User: The target is the glutamate-rich protein GrpB from Bacillales: MRRVEVKPYDEQWTLKFEDESNKLHDIFGPEIIEIHHIGSTSVNGLKAKPIIDIMPVVRDTNRIDEFNAAMILIGYELKGENGIIGRRYFQKGENNRNHHVHFYELGNPDIERHLAFRDYLRAHQDVVKKYGDLKEELSQLFPYDIASYIKGKEQLVLEIERKAVTWYKSFKNVD

The starting nanobody, numbered sequentially along its chain: QVQLQESGGGLVQPGGSLRLSCAASGTTFSGHVVGWYRQAPGKERELVASILSESNIQYAESVEGRFTISRDNVKNTLYLQMNSLKPEDTAMYYCRDFMNQSWGQGTQVTVSS

A model of the two together, with the target as the first chain:
């Protein structure tokens, strides 16, 4: 039974992303086109569970399977697609040092969805405060009930995502 | 604009009952975590009860077994049935929508002999 722990933003989260990003570059080399910090820990000022979400963009996700032994060696569990077609998902986190790695092939629309969400929040501190405060309150209401925690924030997450995608597309017309 | 309006407070003798209502406009309670807080004079506002769904309800230890929170999504109204009232339940009672971080103006409950 794990406690739902929502913490204030921690500047060390960026450093943890950078450290892990370097390991992934060493393993995958030219397979990685770009690598992004995503999710709540990538947003300055956002209260979050301390999970570092990492999104490497690659040319061919099927080639990622060739590196499974190297990923296991640095402590990852292999999750395959884990419910999202075209993803390779890895997670590491026995000691509250949780990292989640989401590999997507270049052109996958989920890349834009993740980046839009992140970039929208980075640009809208009023939304960051609202979302962070909701998560903190829900973690206090449902300290051992992750399902209720997730359900309680669901409508706000969907609202933010919808606004973020619309906002993000407005910049594509300028570029 | 989100507005929350509490009603149903009043003066009651110990052991009595009251039913509080909170009507919402400018938002819908469906899918939101909503709840009741109370604040006695000179004390901090404290959570009394919250509801996400009929299967996900939380109560403060001091009111468990005596108070019942419920919601009518058709009427967009939150309720608090308060039974076996005690003098220590005397407080201003506030409705809160956690999603909007909204408060009502409060309704006074006074329990005295």
């Amino acid at each position: 039974m794990r406690r739902v722990e929502v913490k204030p933003y921690d500047e060390q989260w960026t450093l943890k992303f950078e450290d892990e990003s370097n390991k992934l570059h060493d393993i995958f080399g030219p397979e990685i086109i770009e690598i992004h910090h995503i999710g709540s820990t990538s947003v300055n000022g956002l209260k979050a569970k301390p999970i570092i979400d990492i999104m490497p963009v690659v040319r061919d996700t099927n080639r990622i399977d060739e590196f499974n032994a190297a990923m296991i060696l640095i402590g990852y569990e292999l999750k395959g697609e884990n419910g999202i077609i075209g993803r390779r998902y890895f997670q590491k986190g026995e000691n509250n040092r949780n990292h989640h790695v989401h590999f997507y092939e270049l052109g996958n629309p989920d890349i834009e969805r993740h980046l839009a969400f992140r970039d929208y929040l980075r640009a809208h501190q009023d939304v960051v405060k609202k979302y962070g405060d909701l998560k903190e309150e829900l973690s206090q209401l449902f300290p051992y009930d992750i399902a209720s925690y997730i359900k309680g924030k669901e409508q706000l997450v969907l609202e933010i995502e919808r606004k973020a995608v619309t906002w993000y597309k407005s910049f594509k017309n300028v570029d | 604009q989100v507005q929350l309006q509490e009603s149903g407070g009043g003066l009651v003798q110990p052991g009595g009952s009251l039913r509080l209502s909170c009507a919402a406009s400018g938002t819908t309670f469906s899918g939101h975590v909503v709840g009741w807080y109370r604040q006695a004079p000179g004390k901090e506002r404290e959570l009394v009860a919250s509801i996400l769904s009929e299967s996900n309800i939380q109560y403060a230890e001091s009111v468990e077994g005596r108070f019942t929170i419920s919601r009518d999504n058709v009427k967009n109204t939150l309720y608090l049935q308060m039974n076996s009232l005690k003098p220590e339940d005397t407080a201003m009672y506030y409705c809160r929508d956690f999603m909007n971080q909204s408060w009502g103006q409060g309704t006074q409950v006074t329990v005295s002999s």

Expert: The structures and binding effects here are computed rather than measured, so they may be mistaken.

User: What does F29L do in the binder's CDR1?

Expert: It is predicted to strengthen binding and becomes the baseline. Neither phenylalanine nor leucine keeps steady contact with the target here. The binder's Gln58 gains contact with the target's Phe142, so the benefit may be indirect.

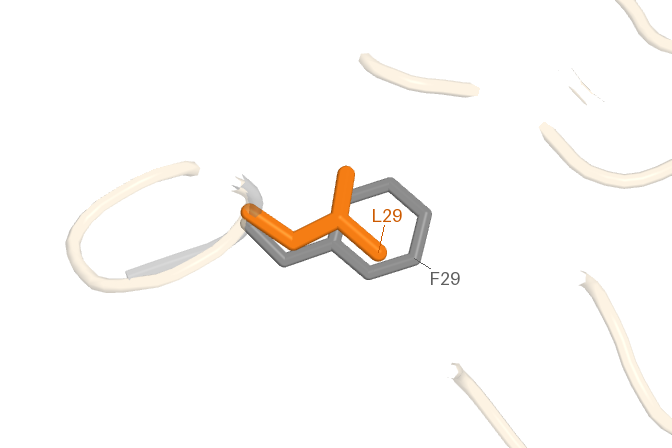
F29L, with no target residue close enough to draw; close-ups show old side chains in gray, new ones in orange and target residues in blue. Here and below, any dashes link polar atoms that lie close in one sampled model; a bond that most other predictions lack is treated as absent in the text.

User: And S50A, in CDR2?

Expert: Predicted affinity falls sharply, so the serine stays. Ser50 only grazes the target's Leu141, yet with alanine the binder cannot be placed reliably. The hydroxyl may matter, though this light contact doesn't explain the loss.

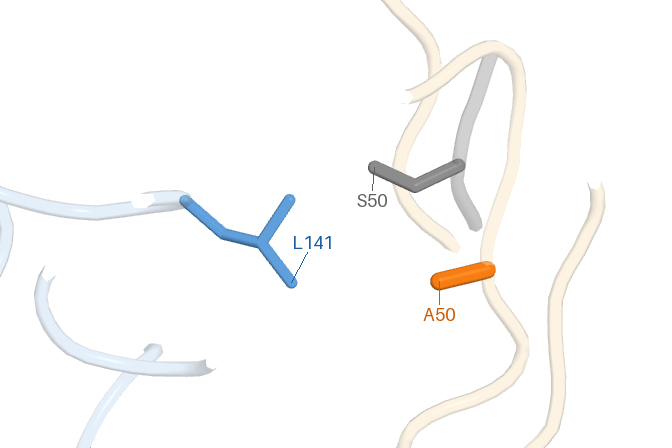
S50A beside the target's Leu141.

User: How does F98L fare in CDR3?

Expert: Predicted affinity is about unchanged, and the baseline keeps Phe98. Leucine rests against the target's Glu137 and Leu141 just as phenylalanine does, suggesting that an aromatic ring is unnecessary. Hydrogen bonds from the binder's His32 to the target's Gln155, and from its Gln101 to the target's Lys130 backbone, disappear without evident cost.

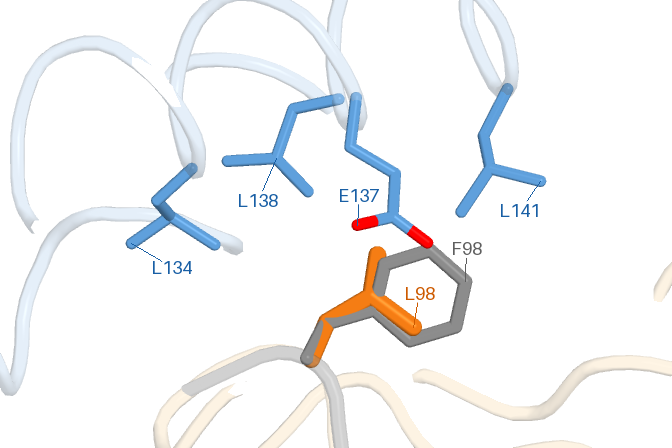
F98L with the target's Leu134, Glu137, Leu138 and Leu141.

User: What about S50K?

Expert: It is predicted to weaken binding greatly and is dropped. Serine's light touch on the target's Leu141 gives way to an uncertain pose. A long, charged lysine may fit poorly by that hydrophobic residue, but since alanine also fares badly, bulk cannot be the whole story.

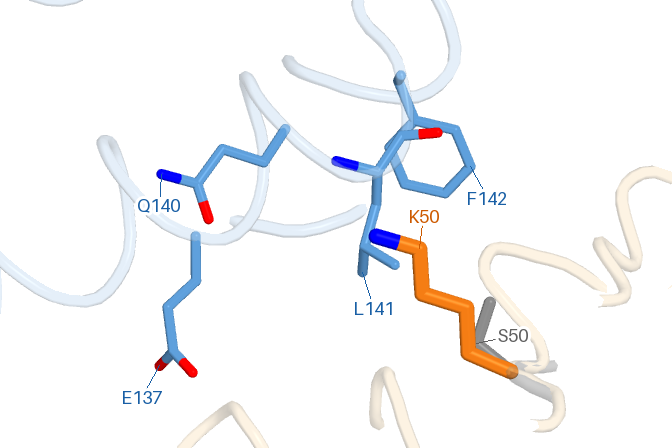
S50K laid onto the baseline pose, near the target's Glu137, Gln140, Leu141 and Phe142.

User: What happens with F98W?

Expert: It comes out behind in the prediction, so Phe98 remains. Phenylalanine lies against the target's Glu137 and Leu141, whereas tryptophan yields no dependable pose. Its double ring may be too large for a space that accepts leucine.

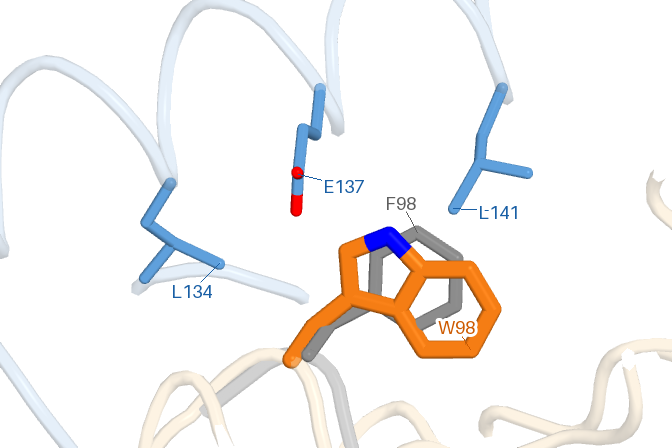
F98W with the target's Leu134, Glu137 and Leu141.

User: And R96N, also in CDR3?

Expert: Predicted affinity is far lower, and arginine is retained. Arg96 forms a salt bridge with the target's Glu137, while the asparagine variant has no reliable placement. Shorter and uncharged, asparagine cannot reproduce that pairing, which probably anchors the loop.

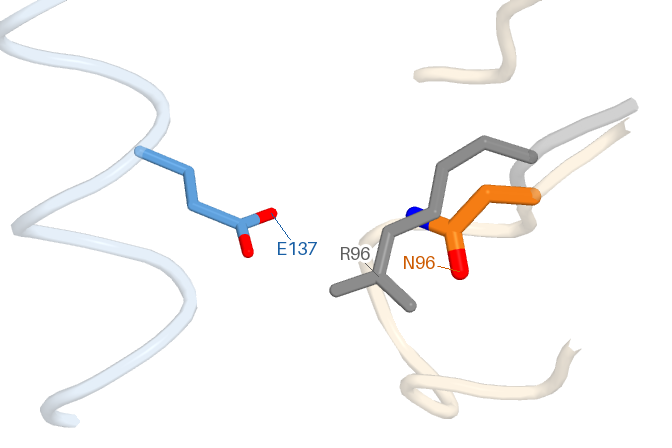
R96N and the target's Glu137.

User: The next step is M99V, in the same loop.

Expert: This change is predicted to improve binding and joins the baseline. Methionine presses against the target's Gln155 and Leu156, while valine lightly brushes its Lys130, Leu134, Gly152 and Leu156. The binder's Ser30 and His32 lose their hydrogen bonds to Gln155, though His32 now rests against it. A compact, branched side chain may suit this largely nonpolar patch better than a long, flexible one.

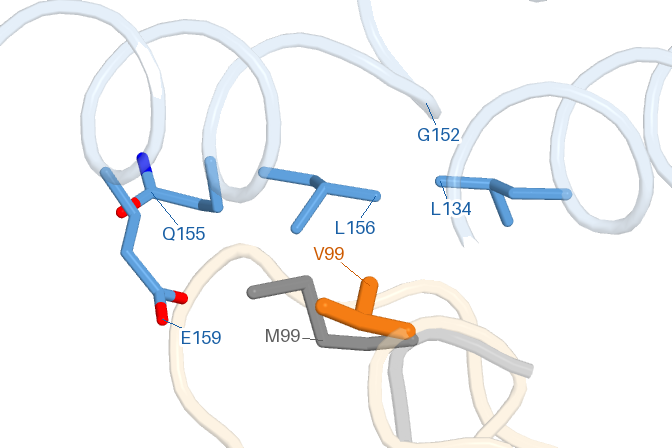
M99V among the target's Leu134, Gly152, Gln155, Leu156 and Glu159.

User: What does L52A do in CDR2?

Expert: It comes out far behind in the prediction and is discarded. Leu52 nestles against the target's Phe142, Ser148 and Lys151, and with alanine the pose becomes uncertain. A lone methyl group probably leaves too much of that surface uncovered.

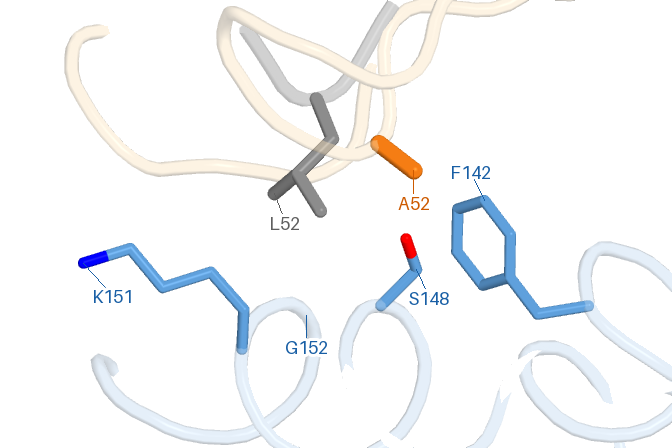
L52A laid onto the baseline pose, with the target's Phe142, Ser148, Lys151 and Gly152.

User: How about N56S, further along CDR2?

Expert: Predicted affinity rises, and Ser56 enters the baseline. Like asparagine, serine hydrogen-bonds to the target's Ser148, perhaps more easily with its shorter side chain. Elsewhere, the binder's Gln101 gains contact with the target's Lys130, while its Gln58 loses a hydrogen bond to the target's Leu141 backbone, so the source of the gain is unclear.

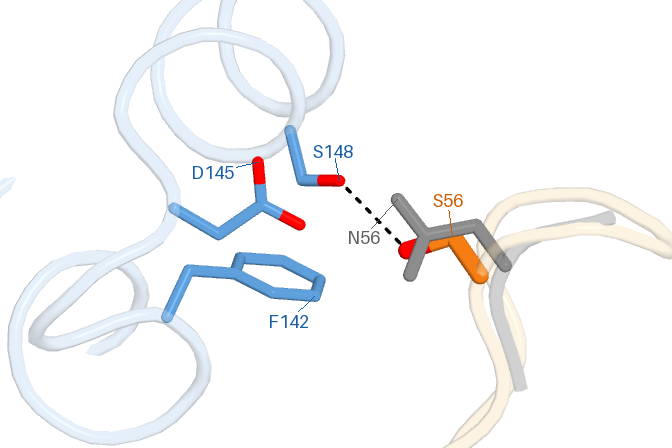
N56S near the target's Phe142, Asp145 and Ser148.

User: And L52D?

Expert: It is predicted to impair binding severely, so leucine stays. Leu52 now contacts the target's Gly152 as well as Phe142, Ser148 and Lys151, whereas aspartate gives no trustworthy pose. Losing hydrophobic surface and burying a charge probably outweigh any attraction to Lys151.

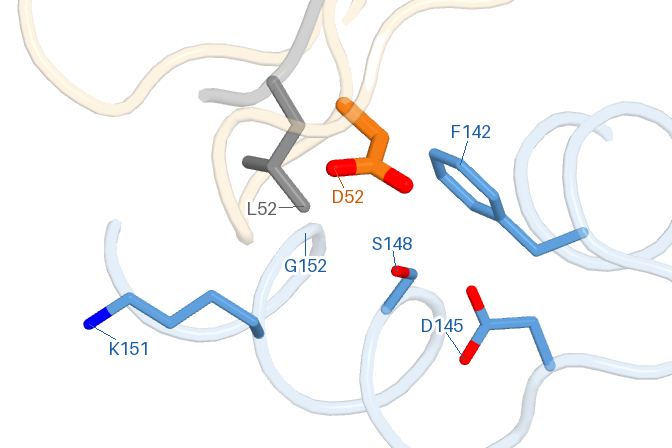
L52D laid onto the baseline pose, with the target's Phe142, Asp145, Ser148, Lys151 and Gly152.

User: What about V33S+F98I, spanning CDR1 and CDR3?

Expert: Predicted affinity falls steeply, and neither change is kept. In the baseline, the binder's Val33 meets the target's Leu138 and Gly152, and its Phe98 meets Glu137 and Leu141. The variant cannot be placed with confidence. Serine may be too polar beside Leu138, or isoleucine's branching may fit poorly, but this step cannot separate the two.

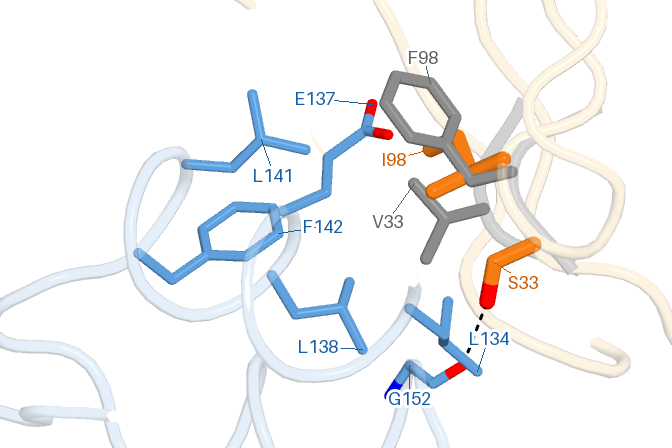
V33S+F98I with the target's Leu134, Glu137, Leu138, Leu141, Phe142 and Gly152.

User: And F98A+V99I, both in CDR3?

Expert: The pair comes out ahead in the prediction and becomes the baseline. Ala98 only skims the target's Leu134 and Glu137, giving up phenylalanine's closer contact with Glu137 and Leu141. Ile99 keeps valine's light contacts and adds the target's Gln155.

The binder's Ser30 and His32 regain their hydrogen bonds to Gln155, and its Val33 trades the target's Gly152 for Phe142. Shifting bulk between these neighbors may let the loops settle better, but neither change can take the credit alone.

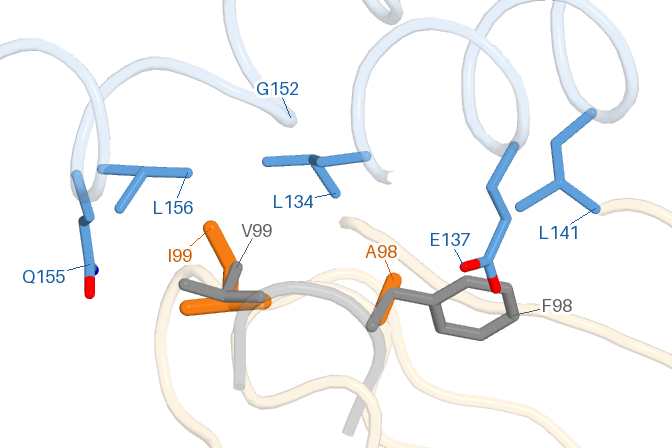
F98A+V99I with the target's Leu134, Glu137, Leu141, Gly152, Gln155 and Leu156.

User: How does L52I compare?

Expert: Predicted affinity is lower, and Leu52 remains. Isoleucine reaches the same target residues: Phe142, Ser148, Lys151 and Gly152. However, the binder's Ser30 and His32 lose their hydrogen bonds to the target's Gln155, and its Val33 moves from Phe142 back to Gly152. Branching nearer the backbone may nudge CDR1 out of place.

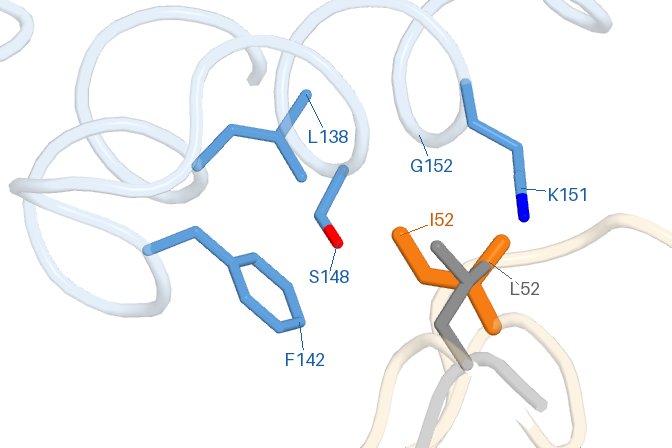
L52I with the target's Leu138, Phe142, Ser148, Lys151 and Gly152.

User: What does I99H do?

Expert: It is predicted to weaken binding, so the baseline holds. Histidine leans on the target's Gln155 and Leu156 but loses isoleucine's light contacts with Lys130, Leu134 and Gly152. This resembles methionine's pattern, suggesting that a compact aliphatic group fits better than a polar ring.

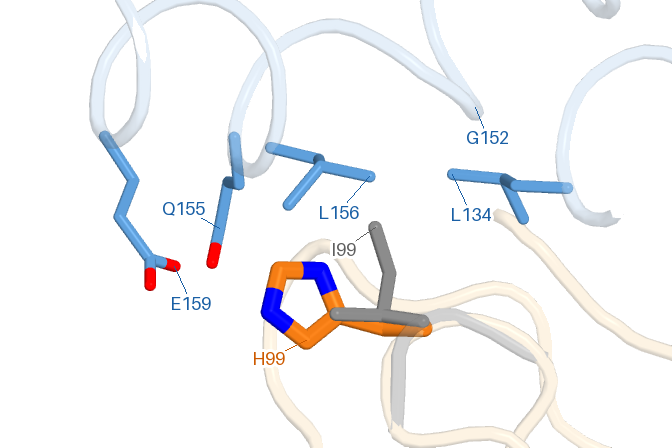
I99H among the target's Leu134, Gly152, Gln155, Leu156 and Glu159.

User: And I99P?

Expert: Predicted affinity falls, and Ile99 stays. Proline keeps isoleucine's light contacts except with the target's Gln155, which also loses its hydrogen bonds from the binder's Ser30 and His32. The binder's Gln101 switches its hydrogen bond from the target's Lys130 backbone to Glu137. Since valine touches the same residues as proline and fares well, the ring's constraint on the backbone may be responsible.

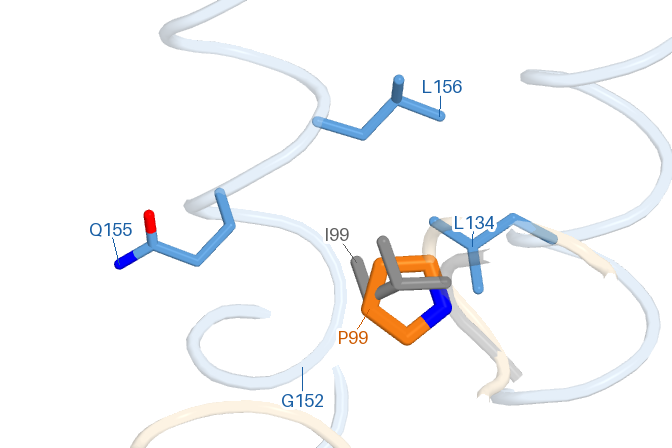
I99P with the target's Leu134, Gly152, Gln155 and Leu156.

User: Which design is best overall?

Expert: The one carrying F29L+N56S+F98A+M99I, with a confidently modelled interface and far higher predicted affinity than the start: QVQLQESGGGLVQPGGSLRLSCAASGTTLSGHVVGWYRQAPGKERELVASILSESSIQYAESVEGRFTISRDNVKNTLYLQMNSLKPEDTAMYYCRDAINQSWGQGTQVTVSS

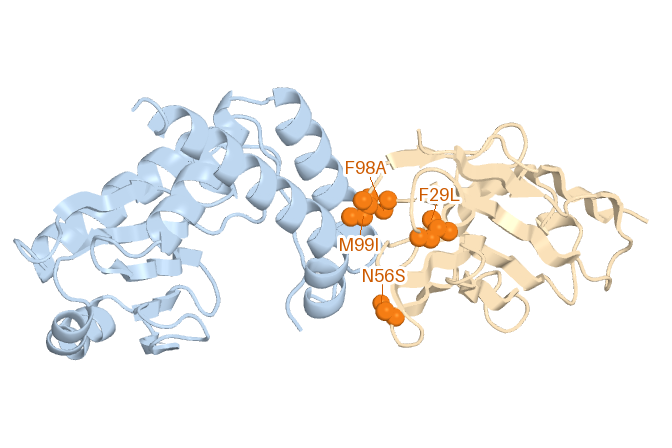
The final complex, with the target pale blue, the binder pale orange and side chains that differ from the start as orange spheres.

User: What does this target want from a binder?

Expert: The predictions favor hydrophobic cover for the target's Leu138, Leu141 and Phe142, supplied by the binder's Val33, framework Leu47 and Leu52, with Gln58 also against Phe142. Polar links complete the interface: the binder's Arg96 pairs with the target's Glu137, and hydrogen bonds run from Ser56 to Ser148, from His32 and the Ser30 backbone to Gln155, and from Gln101 to the Lys130 backbone.

In the binder, they favor leucine at 29 and 52, serine at 50 and 56, arginine at 96, and a branched aliphatic residue at 99, where isoleucine works alongside Ala98. They disfavor removing the charge at 96, alanine or lysine at 50, shrinking, charging or rebranching Leu52, tryptophan at 98, histidine or proline at 99, and the combination V33S+F98I.